The target is CorC, a bacterial magnesium and cobalt efflux protein, or possibly one domain of it.

Target sequence: MSSSSGEIEDEYDEEEDIDFRQLSRHTWTVRALASIEDFNDAFDTHFSDEEVDTIGGLVMQAFGHLPARGESIDIDGYQFKVAMADSRRIIQVHVKLPDDAPQPKLEE

Starting antibody, heavy and light variable domains, each chain numbered sequentially: VH: EVQLVESGGGLVQPGGSLRLSCVASGLTDDTLAMSWVRQAPGKGLEWVSAIVVNVDKTYYSDSVKGRFTISRDSSMNTLYLQMDSLRVEDTAVYFCARELDLILRKNRLIPGGFDYWGQGTLVTVSS VL: QSVVTQPPSVSAAPGQKVTISCSGGSFGSGDYFVSWYQQLPGTAPKLLIYDNSKRPSGIPDRFSGSKSGTSATLDITGLQTGDEADYYCGTNGDGSGFSVFGGGTKLTVL

Modelled complex:
Amino acid sequence: MSSSSGEIEDEYDEEEDIDFRQLSRHTWTVRALASIEDFNDAFDTHFSDEEVDTIGGLVMQAFGHLPARGESIDIDGYQFKVAMADSRRIIQVHVKLPDDAPQPKLEE
Amino acid sequence: EVQLVESGGGLVQPGGSLRLSCVASGLTDDTLAMSWVRQAPGKGLEWVSAIVVNVDKTYYSDSVKGRFTISRDSSMNTLYLQMDSLRVEDTAVYFCARELDLILRKNRLIPGGFDYWGQGTLVTVSS
Amino acid sequence: QSVVTQPPSVSAAPGQKVTISCSGGSFGSGDYFVSWYQQLPGTAPKLLIYDNSKRPSGIPDRFSGSKSGTSATLDITGLQTGDEADYYCGTNGDGSGFSVFGGGTKLTVL
Repeated sequence: MSSSSGEIEDEYDEEEDIDFRQLSRHTWTVRALASIEDFNDAFDTHFSDEEVDTIGGLVMQAFGHLPARGESIDIDGYQFKVAMADSRRIIQVHVKLPDDAPQPKLEE
Repeated sequence: EVQLVESGGGLVQPGGSLRLSCVASGLTDDTLAMSWVRQAPGKGLEWVSAIVVNVDKTYYSDSVKGRFTISRDSSMNTLYLQMDSLRVEDTAVYFCARELDLILRKNRLIPGGFDYWGQGTLVTVSS
Repeated sequence: QSVVTQPPSVSAAPGQKVTISCSGGSFGSGDYFVSWYQQLPGTAPKLLIYDNSKRPSGIPDRFSGSKSGTSATLDITGLQTGDEADYYCGTNGDGSGFSVFGGGTKLTVL
């Protein structure tokens, strides 16, 4: 069974390697394949990576089923909304940070 | 509607100082980063300085580093550029501009582009 | 690398296509993103393209951008006399720099 969507398997999509994009003061686009470790480091969070390794996995686990586009769930005050998904997996989420969340860590 | 209005330009002697202001309206909660961009008469655009709003991290082009200071006053929604030790080559129209979005990659913020621009204020450095 | 190079001028007739190039040694990296700006005479620049190929709301699809290797391009199709302007590419800077612009390209519509 092959993918027909360029958004899912498009090797020419420059956004495929972009884990974190800021949309507004408190809202980020996060790639589902972004590692929980990288998210925790960037946003100073402590989400567990003992059972799953990626943000997509974390969100899927929290839903308990494959969510559709537009569904959202709160995990520790962070709102994860499914922005893109196919029949098998989450591709991208929008994350709304709590108002009092730490700002991303930046290299000097 | 988003509006950016610069002020504070004028005629100044070499070695002098000016402070530019940029008053923003309609973009306070969505503003991620602001820049100063200058254009010498008949020349191209030159990025000068930026500030990332949430973390107050500042950036300067090599041509102005140590002489110019970018800052903001969030209560007045105003961006500033303090220009010291001015030189003739600093003569330009100075624009303030807002970044559209930011990419976080390897703990660096990567600008997406300037989606709003002011009309500019002229700085002339001449004896 | 902070140098971004554009041809100084290009020209084409109304209704035709023009391509404006922008060259940067680091563009082949996934860490560099190109934007394009139109500056009409006596006005502030206007964003045409960001993230190499995306159009902000209100920019018609006859403006398109791409990046491949060390080069980025802005394509303008269906040229109109009102497209006569200066065009700049911009990208993220190296080191302590945040942004950098190309030298600009003057488009003449003949």

Every structure and every effect on binding described here was computed from models, not measured, and should be read as a prediction.

## Design 1: heavy 103, light 33

Computed for valine in place of heavy Ile103 and tyrosine in place of light Phe33: much weaker binding to the target. Ile103, in the third heavy CDR loop, packed against target Ile18 and Arg21, and valine still did. Phe33, in the first light loop, lay on Ile18, as did tyrosine. The one listed loss was heavy Lys57's packing on target Leu106. Valine is slightly smaller and tyrosine more polar, but the contacts do not account for so large a drop. The starting antibody remained the current lead.

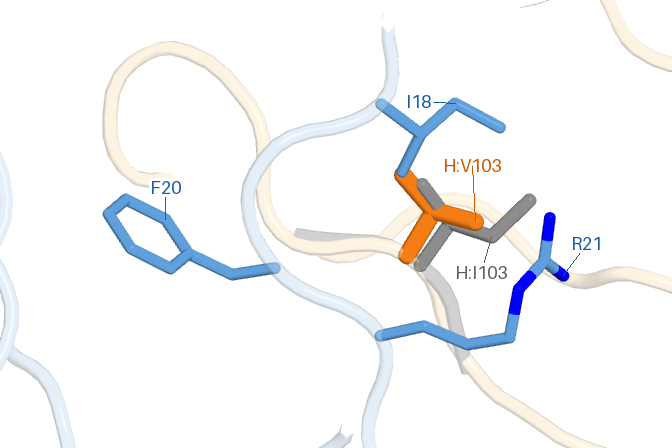
Valine in place of heavy Ile103, near target Ile18, Phe20 and Arg21, with the old side chain gray, the new one orange and the target blue. These views use one predicted model apiece and draw its polar contacts as dashes; the text goes by what most predictions agree on, which may be fewer bonds.

## Design 2: heavy 54, 102 and 103

With aspartate in place of Asn54, lysine in place of Leu102 and valine in place of Ile103, all heavy, the predicted hold on the target loosened greatly. In the lead, Asn54 of the second heavy loop hydrogen-bonded to target Arg25 and packed on it, while Leu102 shared a backbone hydrogen bond with Gln22. The model gave no trustworthy placement for this variant, so its new contacts cannot be read. An acid near Arg25 should be tolerable on charge alone, so the cause stays open. The lead did not change.

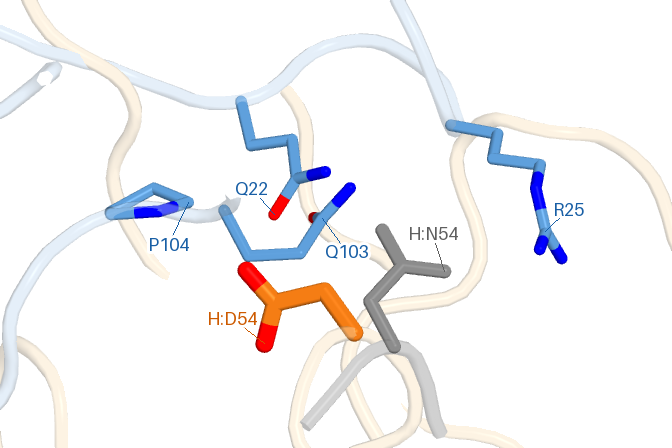
Aspartate in place of heavy Asn54, laid onto the earlier design's pose, with target Gln22, Arg25, Gln103 and Pro104.

## Design 3: heavy 103, light 51 and 54

When tryptophan replaced heavy Ile103, alanine replaced light Asp51 and tryptophan replaced light Lys54, predicted binding declined sharply. The two light residues sit in the second light loop. Asp51 formed a salt bridge with target Arg21; Lys54 formed one with Glu15, though it also lay close to the like-charged Arg21. The variant's pose was too uncertain to interpret, but neither alanine nor tryptophan can form a salt bridge, so lost charge pairing probably contributed. The start stayed in the lead.

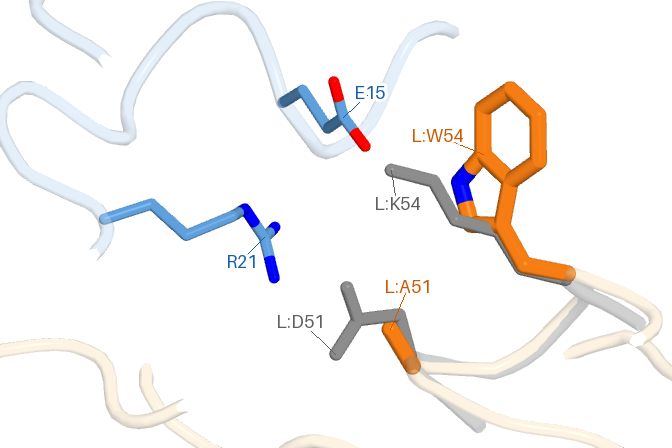
Tryptophan in place of light Lys54 and alanine in place of light Asp51, laid onto the earlier design's pose, with target Glu15 and Arg21.

## Design 4: heavy 29, 32 and 55

Swapping in glutamate for Asp29, glycine for Leu32 and leucine for Val55, all heavy, gave what was predicted to be a far weaker binder. Leu32, in the first heavy loop, packed on target Gln22 and Ser24; Val55 packed on Gln103; Asp29 made only marginal contact with Arg25. No dependable arrangement emerged for the variant. Glycine has no side chain to cover Gln22 and Ser24, a likely but unisolated part of the loss. The lead was unchanged.

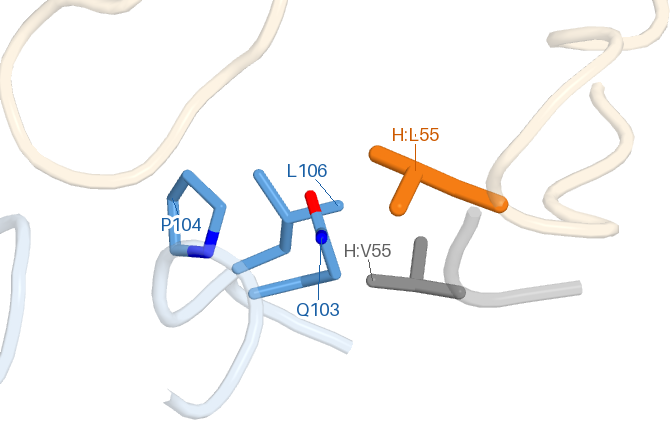
Leucine in place of heavy Val55, with target Gln103, Pro104 and Leu106.

## Design 5: heavy 32 and 103

The substitution set of isoleucine for heavy Leu32 and leucine for heavy Ile103 was predicted to underperform the current lead by a wide margin. Both new residues kept their predecessors' contacts: position 32 on target Gln22 and Ser24, position 103 on Ile18 and Arg21. Nearby, Val55 gained packing on Leu106 while Lys57 lost it. These side chains are isomers, differing in shape but not in size or polarity, and the contacts do not explain the result. The start was kept.

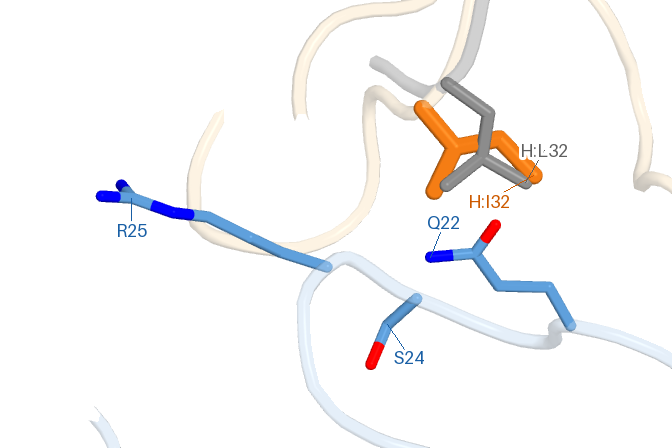
Isoleucine in place of heavy Leu32, with target Gln22, Ser24 and Arg25.

## Design 6: heavy 57, 101 and 107

Computed for tyrosine in place of Lys57, glutamate in place of Asp101 and isoleucine in place of Asn107, all heavy: far weaker binding. Lys57 packed on target Leu106, and Asp101 formed a salt bridge with Arg21. Asn107's side chain hydrogen-bonded to the backbone of Lys105, and its own backbone paired with Glu107. The variant's contacts could not be resolved with any confidence. Isoleucine's side chain cannot hydrogen-bond, which may have cost the link to Lys105. The lead stood.

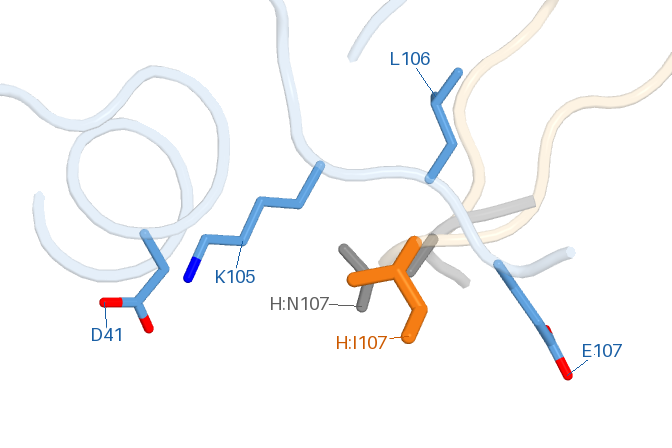
Isoleucine in place of heavy Asn107, with target Asp41, Lys105, Leu106 and Glu107.

## Design 7: heavy 57 and 109

With arginine in place of heavy Lys57 and proline in place of heavy Leu109, the antibody's predicted hold loosened greatly. Both original residues packed on target Leu106, one from the second heavy loop and one from the third. The modelled interface was too unsettled to show what replaced those contacts. Arginine preserves the positive charge, whereas proline is rigid and may have disturbed the loop, though the pair was not separated. The start remained the lead.

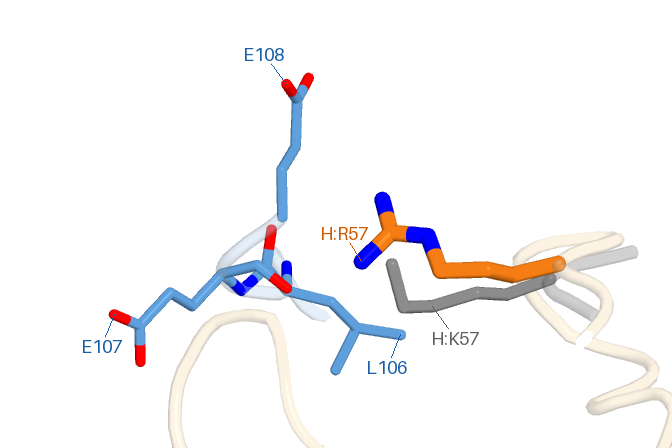
Arginine in place of heavy Lys57, laid onto the earlier design's pose, with target Leu106, Glu107 and Glu108.

## Design 8: heavy 55, 102 and 109

When isoleucine replaced Val55, arginine replaced Leu102 and threonine replaced Leu109, all heavy, predicted binding fell steeply. The lead had Val55 on target Gln103, Leu102 in its backbone hydrogen bond with Gln22, and Leu109 on Leu106. Again there was no reliable pose to compare. Threonine is smaller and more polar than leucine, so it may have covered Leu106 less well. The lead carried on unaltered.

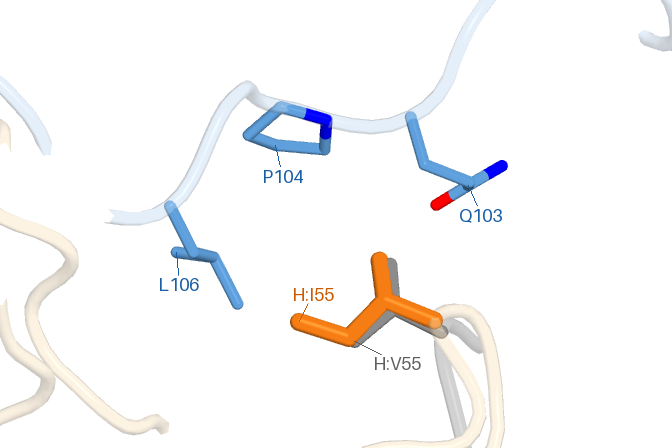
Isoleucine in place of heavy Val55, laid onto the earlier design's pose, with target Gln103, Pro104 and Leu106.

## Design 9: heavy 57 and 101

Swapping in arginine for heavy Lys57 and glycine for heavy Asp101 gave a predicted stronger binder. Arg57 kept the packing on target Leu106 and added a hydrogen bond to the backbone of Glu107 and a salt bridge with Glu108. Gly101 gave up the salt bridge with Arg21 but made a backbone hydrogen bond to it. Leu32 also reached Leu23, Asn54 hydrogen-bonded to Gln22, and Val55 moved from Gln103 to Leu106. Arginine's fit to an acidic stretch is a plausible reason, though neither substitution was tested alone. Both were carried forward in the new lead.

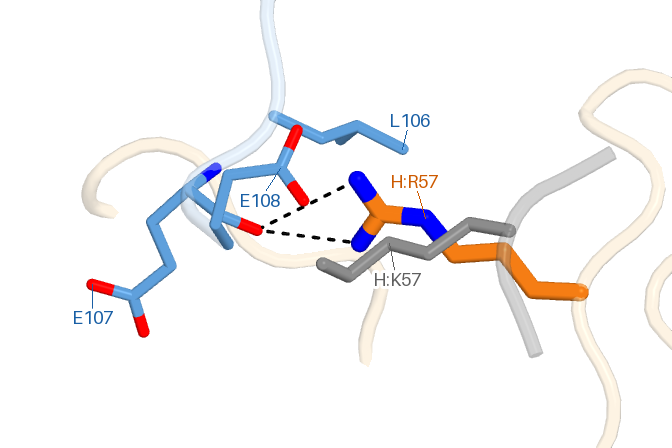
Arginine in place of heavy Lys57, with target Leu106, Glu107 and Glu108.

## Design 10: light 32 and 33

The pairing of phenylalanine for light Tyr32 with tryptophan for light Phe33 was predicted to underperform the current lead. Position 32 had no steady target contact before or after. Phe33 had packed on target Glu16 and Ile18; tryptophan kept only Ile18. Heavy Arg105 also lost its hydrogen bond to the backbone of Asp17. The bulkier tryptophan may have fitted this edge less well. Neither substitution was kept.

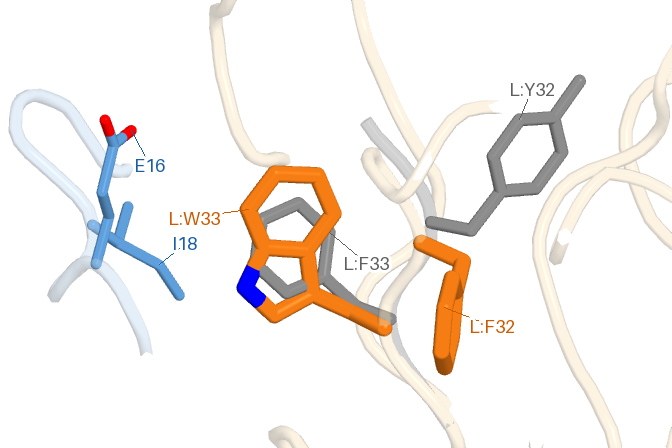
Tryptophan in place of light Phe33 and phenylalanine in place of light Tyr32, with target Glu16 and Ile18.

## Design 11: heavy 100 and 109

Computed for tyrosine in place of heavy Leu100 and histidine in place of heavy Leu109: tighter binding to the target. Leu100 had made no steady contact, whereas Tyr100 packed on target Arg21 and Leu23. His109 kept Leu109's packing on Leu106 and added a hydrogen bond to Gln22. Asn54 gained packing on Gln103, while light Phe33 lost Glu16. Histidine's ability to pair with a polar neighbor may have helped, but the two substitutions shared the gain. Both joined the lead.

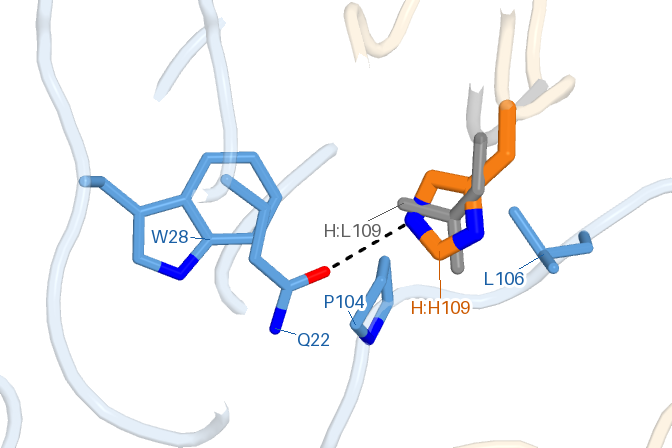
Histidine in place of heavy Leu109, with target Gln22, Trp28, Pro104 and Leu106.

## Design 12: heavy 54 and 104

With phenylalanine in place of heavy Asn54 and tyrosine in place of heavy Leu104, the predicted hold on the target loosened greatly. Asn54 had hydrogen-bonded to target Gln22 and Gln103. Leu104 had paired with Phe20 through the backbone and packed on Trp28 and Pro104. The variant's pose was not firm enough to read. Phenylalanine cannot replace asparagine's side-chain hydrogen bonds, a possible cost here, but tyrosine's share is unknown. The lead from design 11 held.

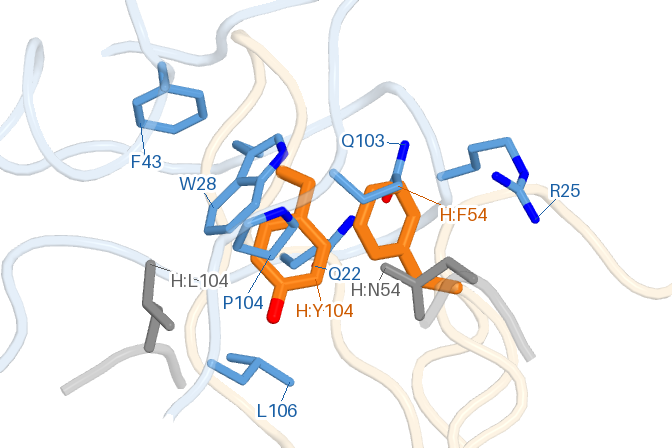
Tyrosine in place of heavy Leu104 and phenylalanine in place of heavy Asn54, laid onto the earlier design's pose, with target Gln22, Arg25, Trp28, Phe43, Gln103, Pro104 and Leu106.

## Design 13: heavy 30, 32 and 100

When threonine replaced Asp30, valine replaced Leu32 and arginine replaced Tyr100, all heavy, predicted binding declined sharply. The antibody shifted on the target. Position 30 stayed marginal. Val32 kept Gln22 but lost Leu23 and Ser24, and Arg100 lay near the like-charged Arg21 instead of packing there. Asn54 lost its packing on Gln103, while Leu104 gained Phe20. Charge repulsion at Arg21 is a likely contributor. The lead was retained.

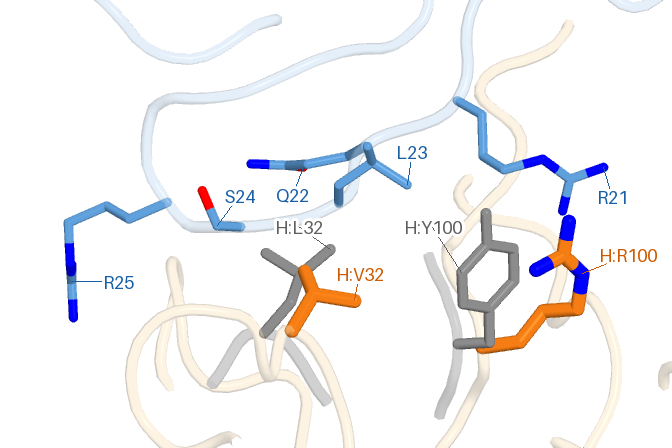
Valine in place of heavy Leu32 and arginine in place of heavy Tyr100, with target Arg21, Gln22, Leu23, Ser24 and Arg25.

## Design 14: heavy 57 and 100, light 55

Swapping in glutamine for heavy Arg57, valine for heavy Tyr100 and leucine for light Arg55 gave a predicted binder far weaker than the lead. Arg57 had packed on target Leu106 and hydrogen-bonded to the backbone of Leu106 and Glu107; glutamine only grazed Glu107. Tyr100 had packed on Arg21 and Leu23, but valine merely brushed Arg21. Light position 55 had no steady contact either way. The shorter heavy side chains probably reached too little of the target. None of the three was adopted.

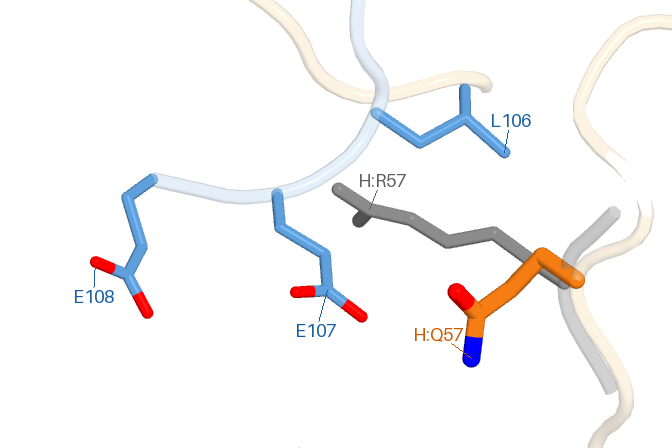
Glutamine in place of heavy Arg57, with target Leu106, Glu107 and Glu108.

## Design 15: heavy 102 and 112

The combination of phenylalanine for heavy Leu102 and tyrosine for heavy Gly112 was predicted to underperform the current lead by a wide margin. Leu102 contributed its backbone hydrogen bond with target Gln22, and Gly112 sat at the fringe of Arg21. The model could not place the variant convincingly. Two large aromatic rings may have crowded the third heavy loop, but no contact confirms it. The lead stayed put.

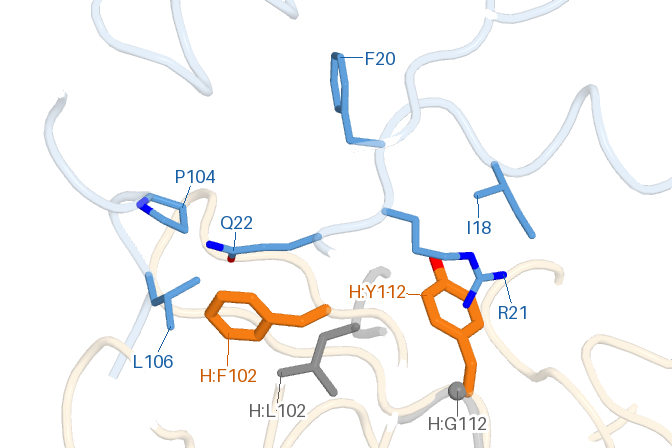
Phenylalanine in place of heavy Leu102 and tyrosine in place of heavy Gly112, laid onto the earlier design's pose, with target Ile18, Phe20, Arg21, Gln22, Pro104 and Leu106.

## Design 16: heavy 104 and 112, light 52

Computed for tyrosine in place of heavy Leu104, threonine in place of heavy Gly112 and histidine in place of light Asn52: tighter binding. Tyr104 kept the backbone pairing with target Phe20 and the packing on Trp28 and Pro104, then added Ala42, Leu106 and a hydrogen bond to the backbone of Lys105. Thr112 hydrogen-bonded to Arg21, while His52 touched only the edge of Glu16. Asn54 exchanged its bond to Gln22 for a backbone one to Arg25, and Ile103 lost Arg21. Tyrosine's larger, partly polar ring plausibly helped, though the set was not dissected. All three entered the lead.

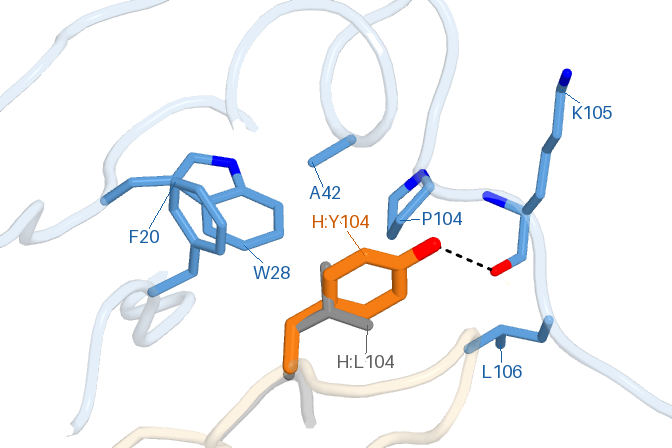
Tyrosine in place of heavy Leu104, with target Phe20, Trp28, Ala42, Pro104, Lys105 and Leu106.

## Design 17: heavy 54 and 104

With phenylalanine in place of heavy Asn54 and leucine in place of heavy Tyr104, the predicted hold on the target loosened. The pose shifted. Phe54 still packed on target Arg25 and Gln103 but lost the hydrogen bonds to both. Leu104 kept Phe20, Trp28 and Pro104 but gave up Ala42, Leu106 and the bond to Lys105's backbone. Ile103 regained Arg21. Fewer polar contacts at both positions may explain the decline, with the shares unresolved. Neither substitution was carried forward.

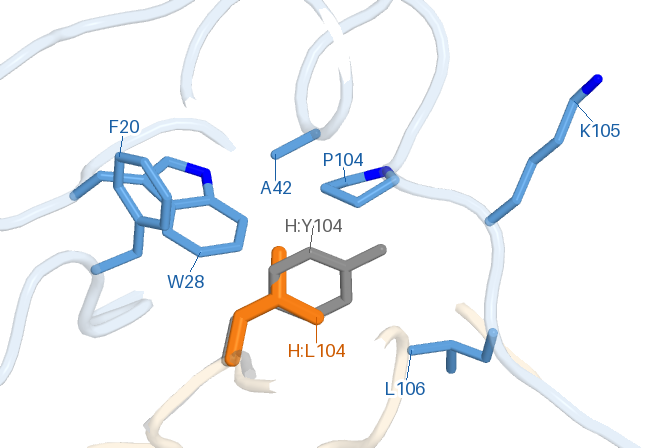
Leucine in place of heavy Tyr104, with target Phe20, Trp28, Ala42, Pro104, Lys105 and Leu106.

## What this target wants from a binder

The best design overall was design 16, predicted to bind far better than the start. It carried heavy Arg57, Tyr100, Gly101, Tyr104, His109 and Thr112, and light His52.

Final sequence: VH: EVQLVESGGGLVQPGGSLRLSCVASGLTDDTLAMSWVRQAPGKGLEWVSAIVVNVDRTYYSDSVKGRFTISRDSSMNTLYLQMDSLRVEDTAVYFCAREYGLIYRKNRHIPTGFDYWGQGTLVTVSS VL: QSVVTQPPSVSAAPGQKVTISCSGGSFGSGDYFVSWYQQLPGTAPKLLIYDHSKRPSGIPDRFSGSKSGTSATLDITGLQTGDEADYYCGTNGDGSGFSVFGGGTKLTVL

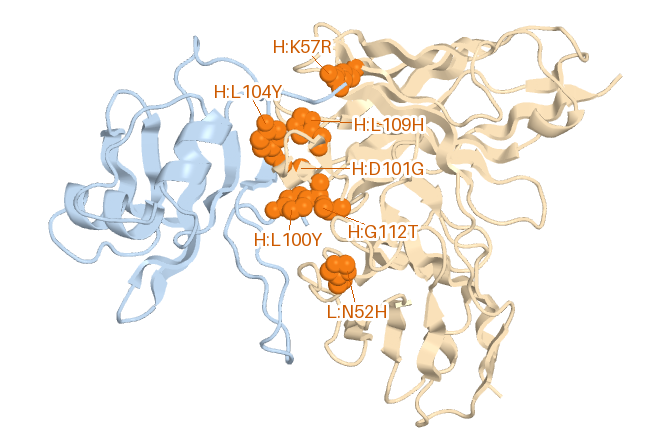
The whole final complex, with the target pale blue, the antibody pale orange and the side chains changed from the start shown as orange spheres.

The predictions favored a third heavy loop that pairs by backbone with the target's Phe20, Gln22 and Glu107 while its side chains cover the surface around them. At heavy 104 they favored a large aromatic with a polar group: tyrosine reached Trp28, Ala42, Pro104 and Leu106, although it also appeared in a failed pairing with Phe54. At 109, histidine suited Leu106 and Gln22, whereas proline and threonine appeared only in losing sets. At 100, tyrosine looked better than valine or arginine beside Arg21.

At heavy 57, the acidic end of the target favored a long, positive side chain. Arginine was in one losing set, alongside proline, but also in every improved design; tyrosine and glutamine fared poorly in combination. At 54, asparagine's small polar side chain outlasted aspartate and phenylalanine.

Heavy Leu32, Val55, Leu102 and Ile103 are best left alone for now, since every set that changed them lost, even with closely similar side chains. The same caution applies to heavy Asn107 and to light Phe33 and Asp51, the last of which pairs with Arg21. The predictions advise against adding positive charge beside Arg21, proline at 109, or several changes at once in the third heavy loop without testing them singly. Most lessons here come from combinations, so single substitutions would be the most informative next step.